Mutating a minibinder against a Chloroflexota metal-dependent transcriptional regulator

A valine projects from a helix of the target, a nonpolar knob among serine, threonine and glutamate neighbours. The target is a metal-dependent transcriptional regulator from Chloroflexota, possibly a single domain of it, and the binder is a helical miniprotein of 70 residues.

Target sequence: MKHDSFNESAEMYLKPISELADGDESISIAAIAGQLGISSVSATEMVHRLKDRGLLEHTQYKGVHLTDKGQRKANALIRAHHL

Starting binder: PSRKEIKEIYKKILKILKKIIEKYLPKDEILISLLGLITGDVNEPEPNLKDVRQMIIDLSKDIVKRIKAQ

Modelled complex:
């Protein structure tokens, strides 16, 4: 069961975002929302939080991509998890 | 209705939602950001109209929620 209070867990979304990007591709908010099973508003909020932490770049009409810092964090999370 | 007719309906709805946000929620960066993304998507040559519809629904629900919370 997912808790609405795990804002610290915005970084847990780096793994699915990295998997959607399949390299250096930009990803749409609709794709992120669909992958995570959340509303587009919630996906936009999460993207803004990750952007504020330097983990994503968001450009109007181009979607989002992981920064170098964001990609390194995503890779570390992927390697640390066996699930 | 045709894809062209649906596309035009969504554009009209987005214009209305834009005016509502500008009047009641002018500092809401999240809703303004999502509005811009939907507007871009609907203006693509072949937009995913199911995705546009769902994003409009999501935006509309949160506009009402945030106006009520003021």
């Amino acid at each position: 069961m997912k808790h609405d209070s795990f804002n610290e867990s915005a970084e847990m979304y780096l793994k699915p975002i990295s998997e959607l990007a399949d390299g250096d591709e930009s990803i749409s908010i609709a794709a992120i929302a669909g992958q995570l099973g959340i509303s587009s508003v919630s996906a936009t909020e999460m993207v803004h939080r990750l952007k504020d932490r330097g983990l994503l770049e968001h450009t109007q009409y181009k979607g989002v991509h992981l920064t170098d810092k964001g990609q390194r964090k995503a890779n570390a999370l992927i390697r640390a998890h066996h699930l | 209705p045709s894809r062209k007719e649906i596309k035009e309906i969504y554009k009209k709805i987005l214009k209305i939602l834009k005016k509502i946000i500008e009047k009641y929620l002018p500092k809401d960066e999240i809703l303004i950001s999502l509005l811009g993304l939907i507007t871009g998507d609907v203006n693509e040559p072949e937009p995913n109209l199911k995705d546009v519809r769902q994003m409009i629904i999501d935006l509309s629900k949160d506009i009402v929620k945030r106006i009520k919370a003021q």

Every structure here is predicted, and every outcome comes from comparing computed interfaces, with nothing measured.

At the start, the binder's second helix lays I30, L31 and L34 along the target helix running from S40 to H48. Its third helix adds M55, D58, D62 and R66, which reach from target A30 to target E45. All mutations are in the binder, and each design is built on the running best.

1. G40H, in the second helix, outperforms the starting design in silico. Glycine has no steady contact with the target, whereas histidine lies against target loop residues Y61 and K62 and hydrogen-bonds to the Y61 backbone. Binder S33 also gains contact with target H48 and a hydrogen bond to target H58. Extending the interface onto this loop probably explains the gain, and G40H is carried forward.

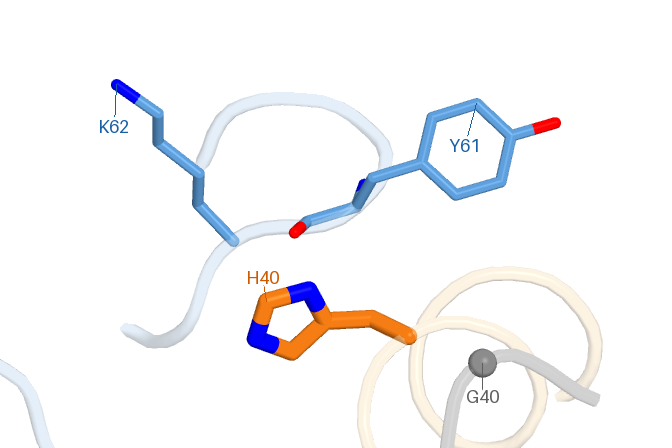
G40H beside target Y61 and K62, with the old residue in gray, the new side chain in orange and target residues in blue. The close-ups each come from a single predicted structure, whose polar contacts are dashed; the description keeps to bonds found in a majority of the models.

2. L31H with R66L underperforms the running best by a wide margin in silico. Binder L31 had covered target V41, and R66, in the third helix, had formed a salt bridge with target E45. The variant has no reliable pose. A polar ring suits valine poorly and leucine cannot pair with a carboxylate, so either mutation could be responsible.

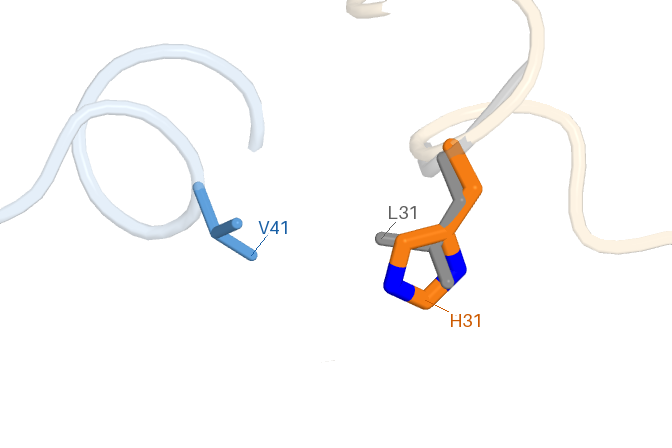
L31H near target V41, with the variant laid onto the earlier pose.

3. L35F and D62E together perform on a par with the running best and are not kept. In the second helix, F35 reaches target Y61, where leucine had no steady contact. In the third, E62 touches target V41 as aspartate did. Binder D58 loses its packing and backbone hydrogen bond with target S40, which may offset the new aromatic contact.

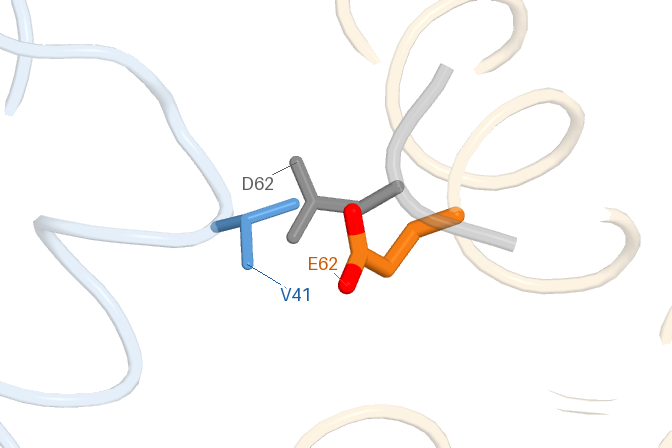
D62E next to target V41.

4. With E29G and L34M, both in the second helix, the design underperforms badly in silico. Binder E29 only grazed target H48, but L34 sat among target I29, S40, V41 and T44. No dependable complex is predicted. Methionine may fit that hollow poorly, or glycine may loosen the helix.

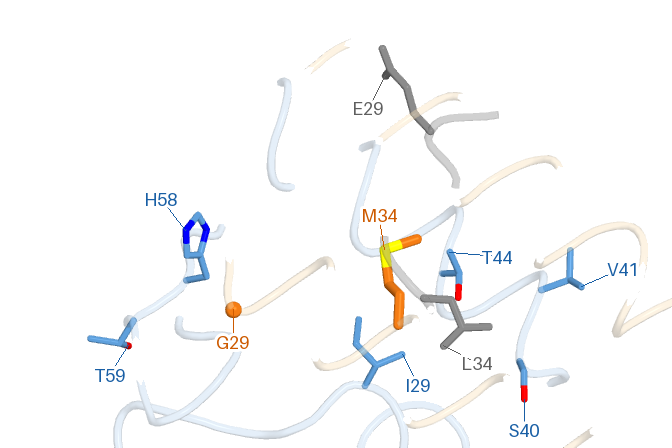
L34M and E29G with target I29, S40, V41, T44, H58 and T59.

5. G36K plus H40Y heavily underperforms in silico, leaving the binder's placement uncertain. Binder G36, in the second helix, had no lasting contact, while H40 held target Y61 and K62. Tyrosine may be too large for that arrangement, or lysine may crowd a space that glycine left open.

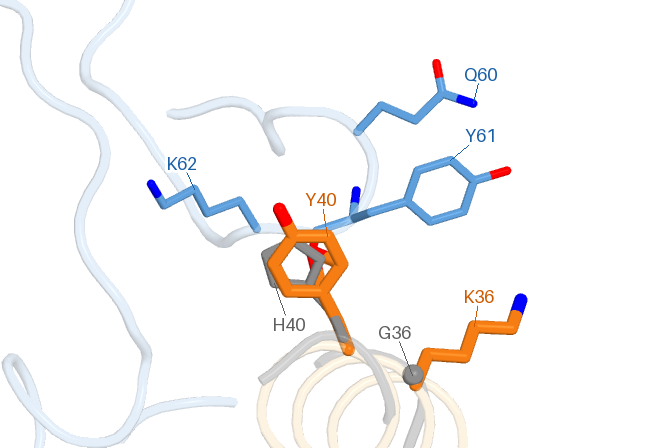
H40Y and G36K alongside target Q60, Y61 and K62.

6. On its own, L31Y greatly underperforms the running best in silico. Leucine had rested on target V41, and with tyrosine no trustworthy pose emerges. Together with design 2, this suggests that the position favors an aliphatic side chain over a rigid ring bearing polar atoms.

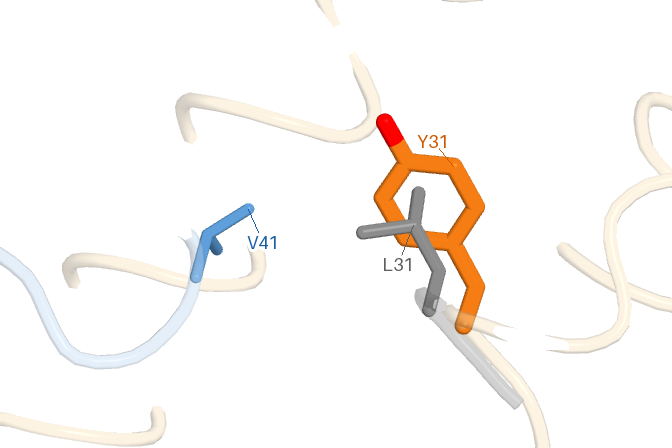
L31Y by target V41, with the variant superimposed on the earlier pose.

7. The second-helix pair I30H and S33T underperforms sharply in silico. Binder I30 had spanned target T44, E45 and H48, and S33 had hydrogen-bonded to target H48 and H58. The new pose is too uncertain to read. Histidine may spoil the nonpolar packing, or threonine's extra methyl may misdirect the hydroxyl.

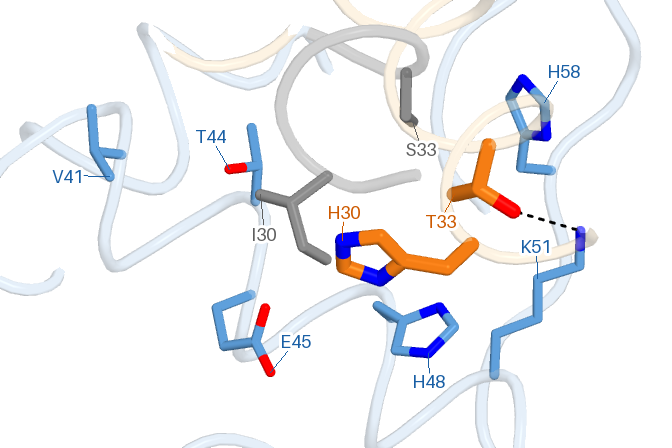
S33T and I30H with target V41, T44, E45, H48, K51 and H58.

8. In the third helix, M55E with L59Y underperforms by a large margin in silico. Binder M55 had nestled against target I29, A30 and S40, while L59 had no steady target partner. The variant cannot be placed reliably. Burying a charge against isoleucine and alanine is a plausible cost, though the bulky tyrosine could also disturb the binder.

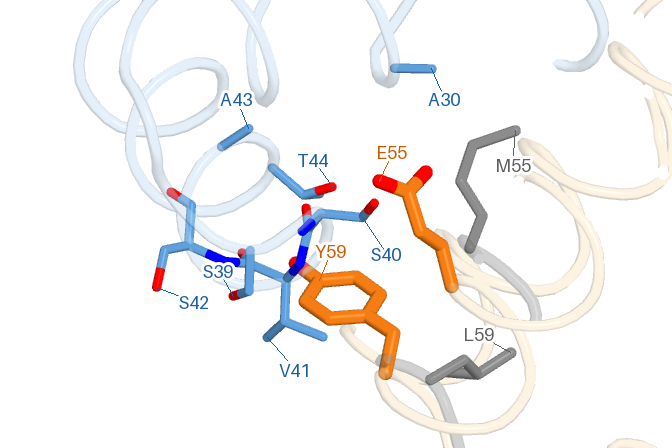
M55E and L59Y overlaid on the earlier pose, near target A30 and S39 through T44.

9. Combining I30S and D51T gives a design that severely underperforms in silico and has no settled pose. Serine removes most of the side chain that covered target T44, E45 and H48, while threonine replaces a third-helix aspartate that touched target A30. As in design 7, losing isoleucine is a suspect, but neither design isolates it.

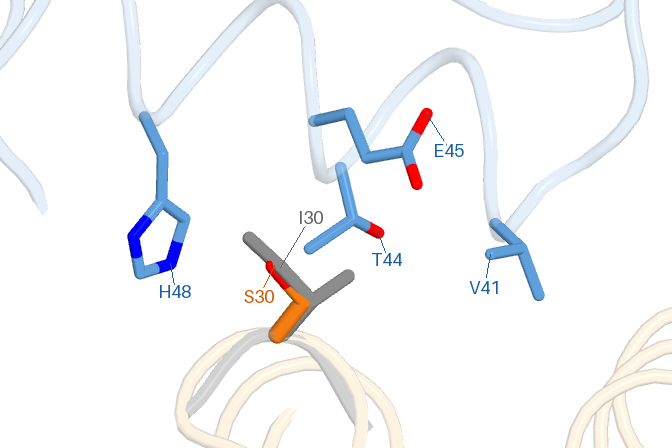
I30S placed on the earlier pose, facing target V41, T44, E45 and H48.

10. D62E alone roughly matches the running best in silico and is not adopted. Either acid touches target V41, so the extra methylene seems to add little. Binder S33 loses its hydrogen bond to target H58 and binder M55 leaves target I29, without evident net cost.

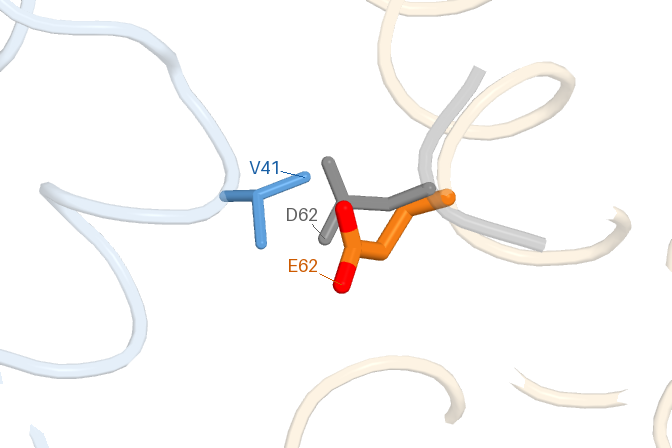
D62E and target V41.

11. Paired with T39I, D62E outperforms the running best in silico. Binder T39, in the second helix, only brushed target Y61; isoleucine settles against it, offering a nonpolar surface suited to an aromatic ring. E62 stays on target V41. Binder D41 gains a hydrogen bond to the target A30 backbone, while bonds from binder S33 to target H58 and from binder D58 to target S40 disappear. Since D62E alone is neutral, T39I probably supplies the gain, perhaps in concert with it. Both are carried forward.

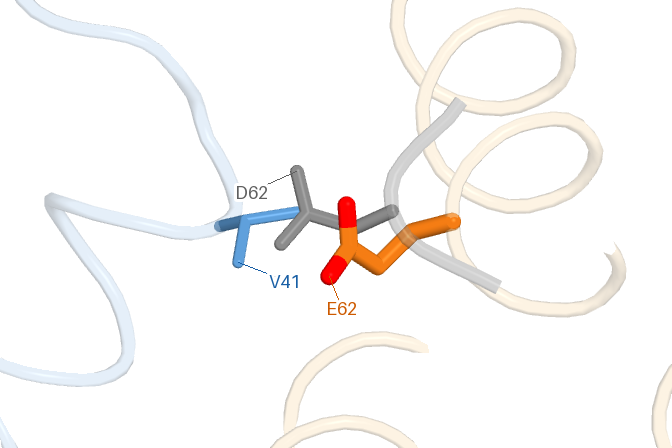
D62E shown against target V41.

12. E29H with H40Q underperforms substantially in silico. Binder position 29 still just skims target H48. H40 had lain along target Y61, K62 and G63, whereas glutamine contacts target Q60 and bonds to its backbone. Binder I39 loses target Y61 and binder L37 loses target G63, although binder L31 and D58 recover contacts with target V41 and S40. Reduced coverage of the loop may be the cost, but E29H cannot be excluded.

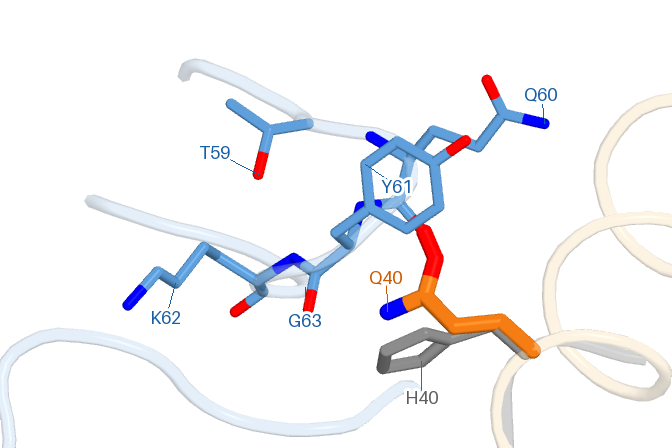
H40Q with target T59 through G63, the old binder laid onto the new pose.

13. The single mutation L34I underperforms drastically in silico. Leucine had filled the space between target I29, S40, V41 and T44, and its isomer yields no credible pose. Size and hydrophobicity hardly change, so shape is the likely issue: isoleucine branches closer to the backbone.

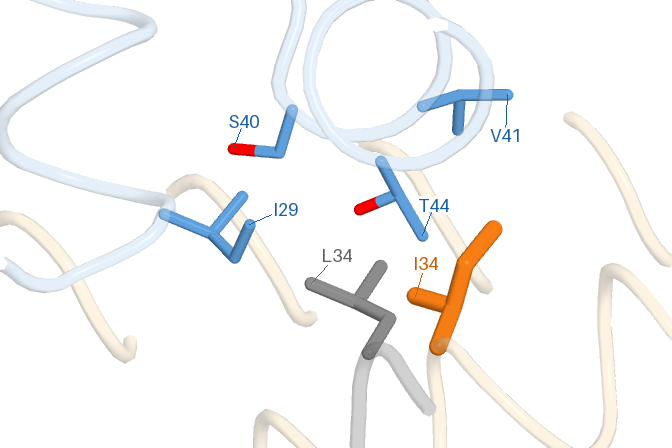
L34I among target I29, S40, V41 and T44.

14. L34E and E62M together strongly underperform in silico, with no well-defined complex. Glutamate would bring a charge into leucine's seat between target I29 and V41, while methionine replaces an acid that touched V41. Given design 13, position 34 is the likelier cause.

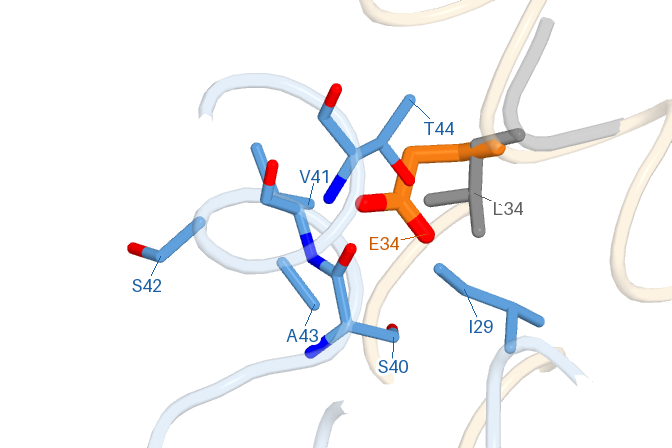
L34E mapped onto the earlier pose, with target I29 and S40 through T44.

15. K7R, in the first helix, leaves performance essentially unchanged in silico and is not retained. Neither side chain makes steady contact with the target, and the positive charge is preserved. Binder S33 regains its hydrogen bond to target H58 with no apparent benefit.

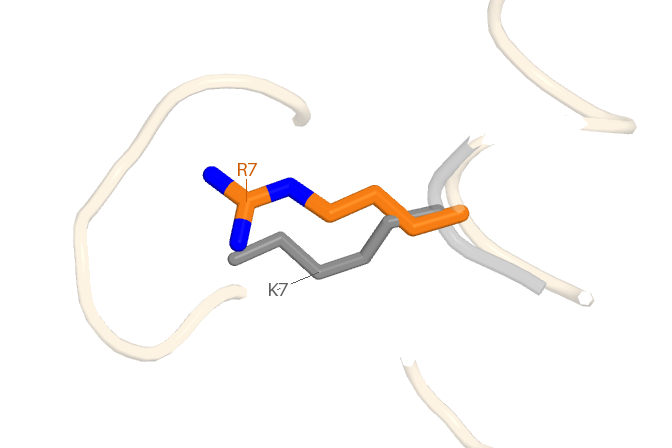
K7R, with no target residue close enough to draw.

16. A design carrying E29L and L34F underperforms markedly in silico, and its pose is unresolved. Binder E29 was marginal to target H48, while L34 was enclosed by target I29, S40, V41 and T44. Phenylalanine plausibly misfits a site that also disfavors isoleucine, although E29L may contribute.

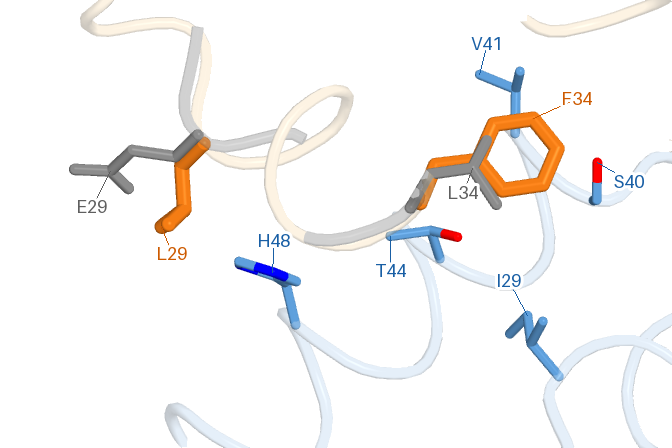
L34F and E29L set on the earlier pose, with target I29, S40, V41, T44 and H48.

17. D41N plus E62D underperforms the running best by a long way in silico. Binder D41, late in the second helix, had touched target S28 and hydrogen-bonded to the target A30 backbone; asparagine keeps neither contact. Position 62 remains on target V41. Binder L34 slips off target T44 and binder L37 off target H58 and G63, while binder L31 and D58 gain contacts. Because the acids at 62 were interchangeable in design 10, D41N is the probable cause, perhaps because a carboxylate accepts a backbone hydrogen bond better than an amide.

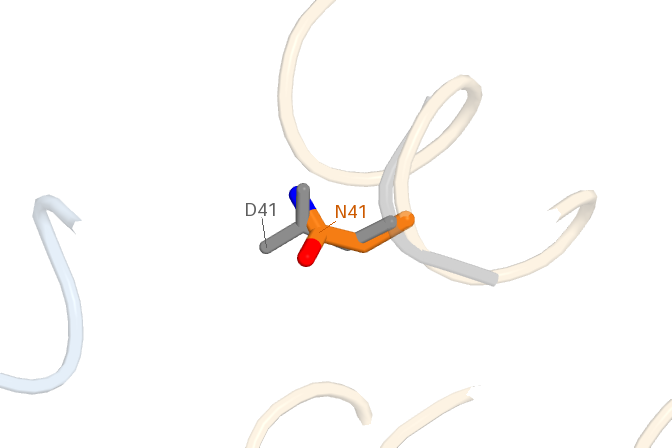
D41N, with the old binder laid onto the new pose and no target residue near enough to draw.

18. L37D with D51P outperforms the running best in silico. In the second helix, L37 had leaned on target I29, H58 and G63; aspartate instead hydrogen-bonds to target H58 and Q60 and rests against Q60, polar partners that suit a carboxylate. P51 keeps only a glancing contact with target A30. Binder S33 and H40 gain hydrogen bonds with target Q60, and binder L31 returns to target V41. In exchange, binder S33, L34 and I39 lose packing against target H48, T44 and Y61, respectively. The new polar network seems to outweigh those losses, and both mutations are carried forward.

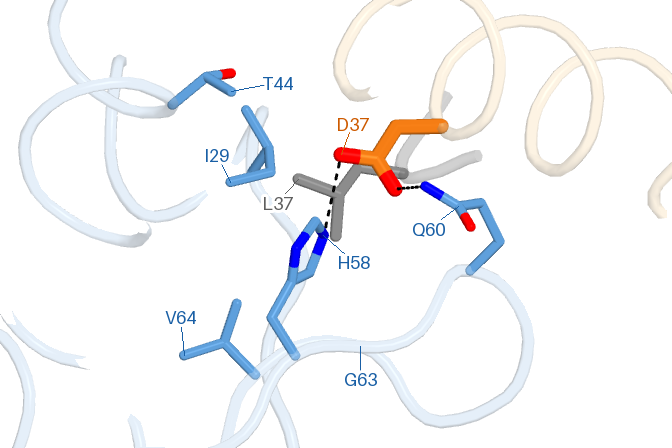
L37D with target I29, T44, H58, Q60, G63 and V64.

19. The reversion P51D performs about level with the running best in silico, so proline stays. Aspartate restores fuller contact with target A30 to no clear advantage. This points to L37D as the source of the gain in design 18.

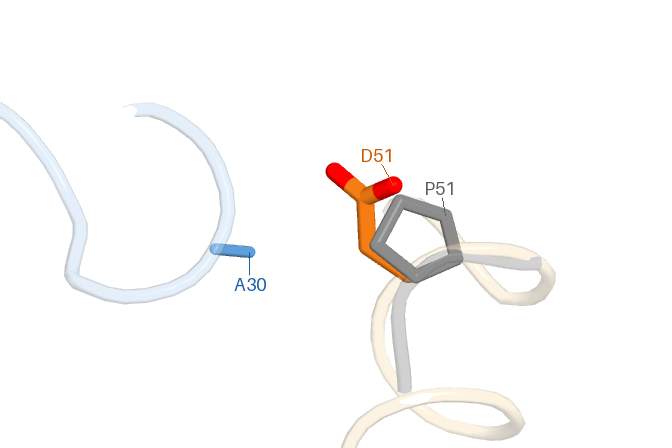
P51D beside target A30.

The overall best is design 18, which carries L37D, T39I, G40H, D51P and D62E. It far outperforms the starting design in silico, and its interface is confidently predicted.

Final binder: PSRKEIKEIYKKILKILKKIIEKYLPKDEILISLLGDIIHDVNEPEPNLKPVRQMIIDLSKEIVKRIKAQ

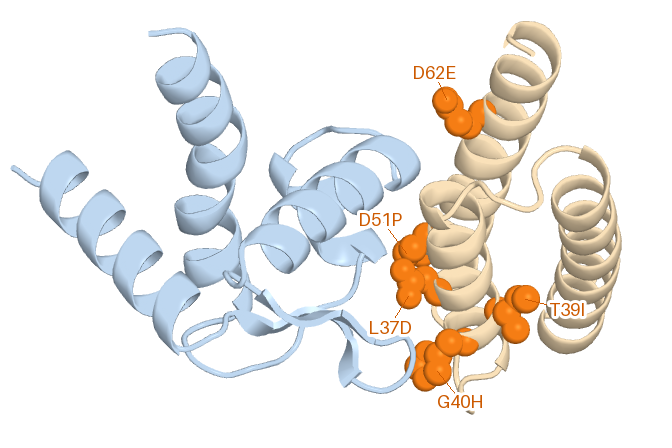
The whole final complex, with the target in pale blue, the binder in pale orange and side chains that differ from the start as orange spheres.

The predictions favor a binder with aliphatic side chains against the target helix around V41. Binder L34 appears to need leucine's particular shape, and at position 31 leucine is much preferred to tyrosine. Binder I30, across target T44, E45 and H48, and binder M55, on target A30 and S40, look best kept nonpolar, though that evidence comes from paired mutations.

Around target H58, Q60 and Y61, the predictions favor hydrogen-bonding side chains: aspartate at binder position 37 and histidine at 40, with S33 linking target H48 and Q60. Binder I39 and D41 appear helpful in earlier designs, although neither holds a steady contact in the final complex. The best design also retains binder D58 on target S39 and S40, and binder R66 opposite target E45.

Lysine or arginine at binder position 7, aspartate or proline at 51, and either acid at 62 make little predicted difference. The changes to avoid are reshaping L34, placing a polar ring at 31 and, less certainly, neutralizing D41, replacing H40 or making positions 30 and 55 polar.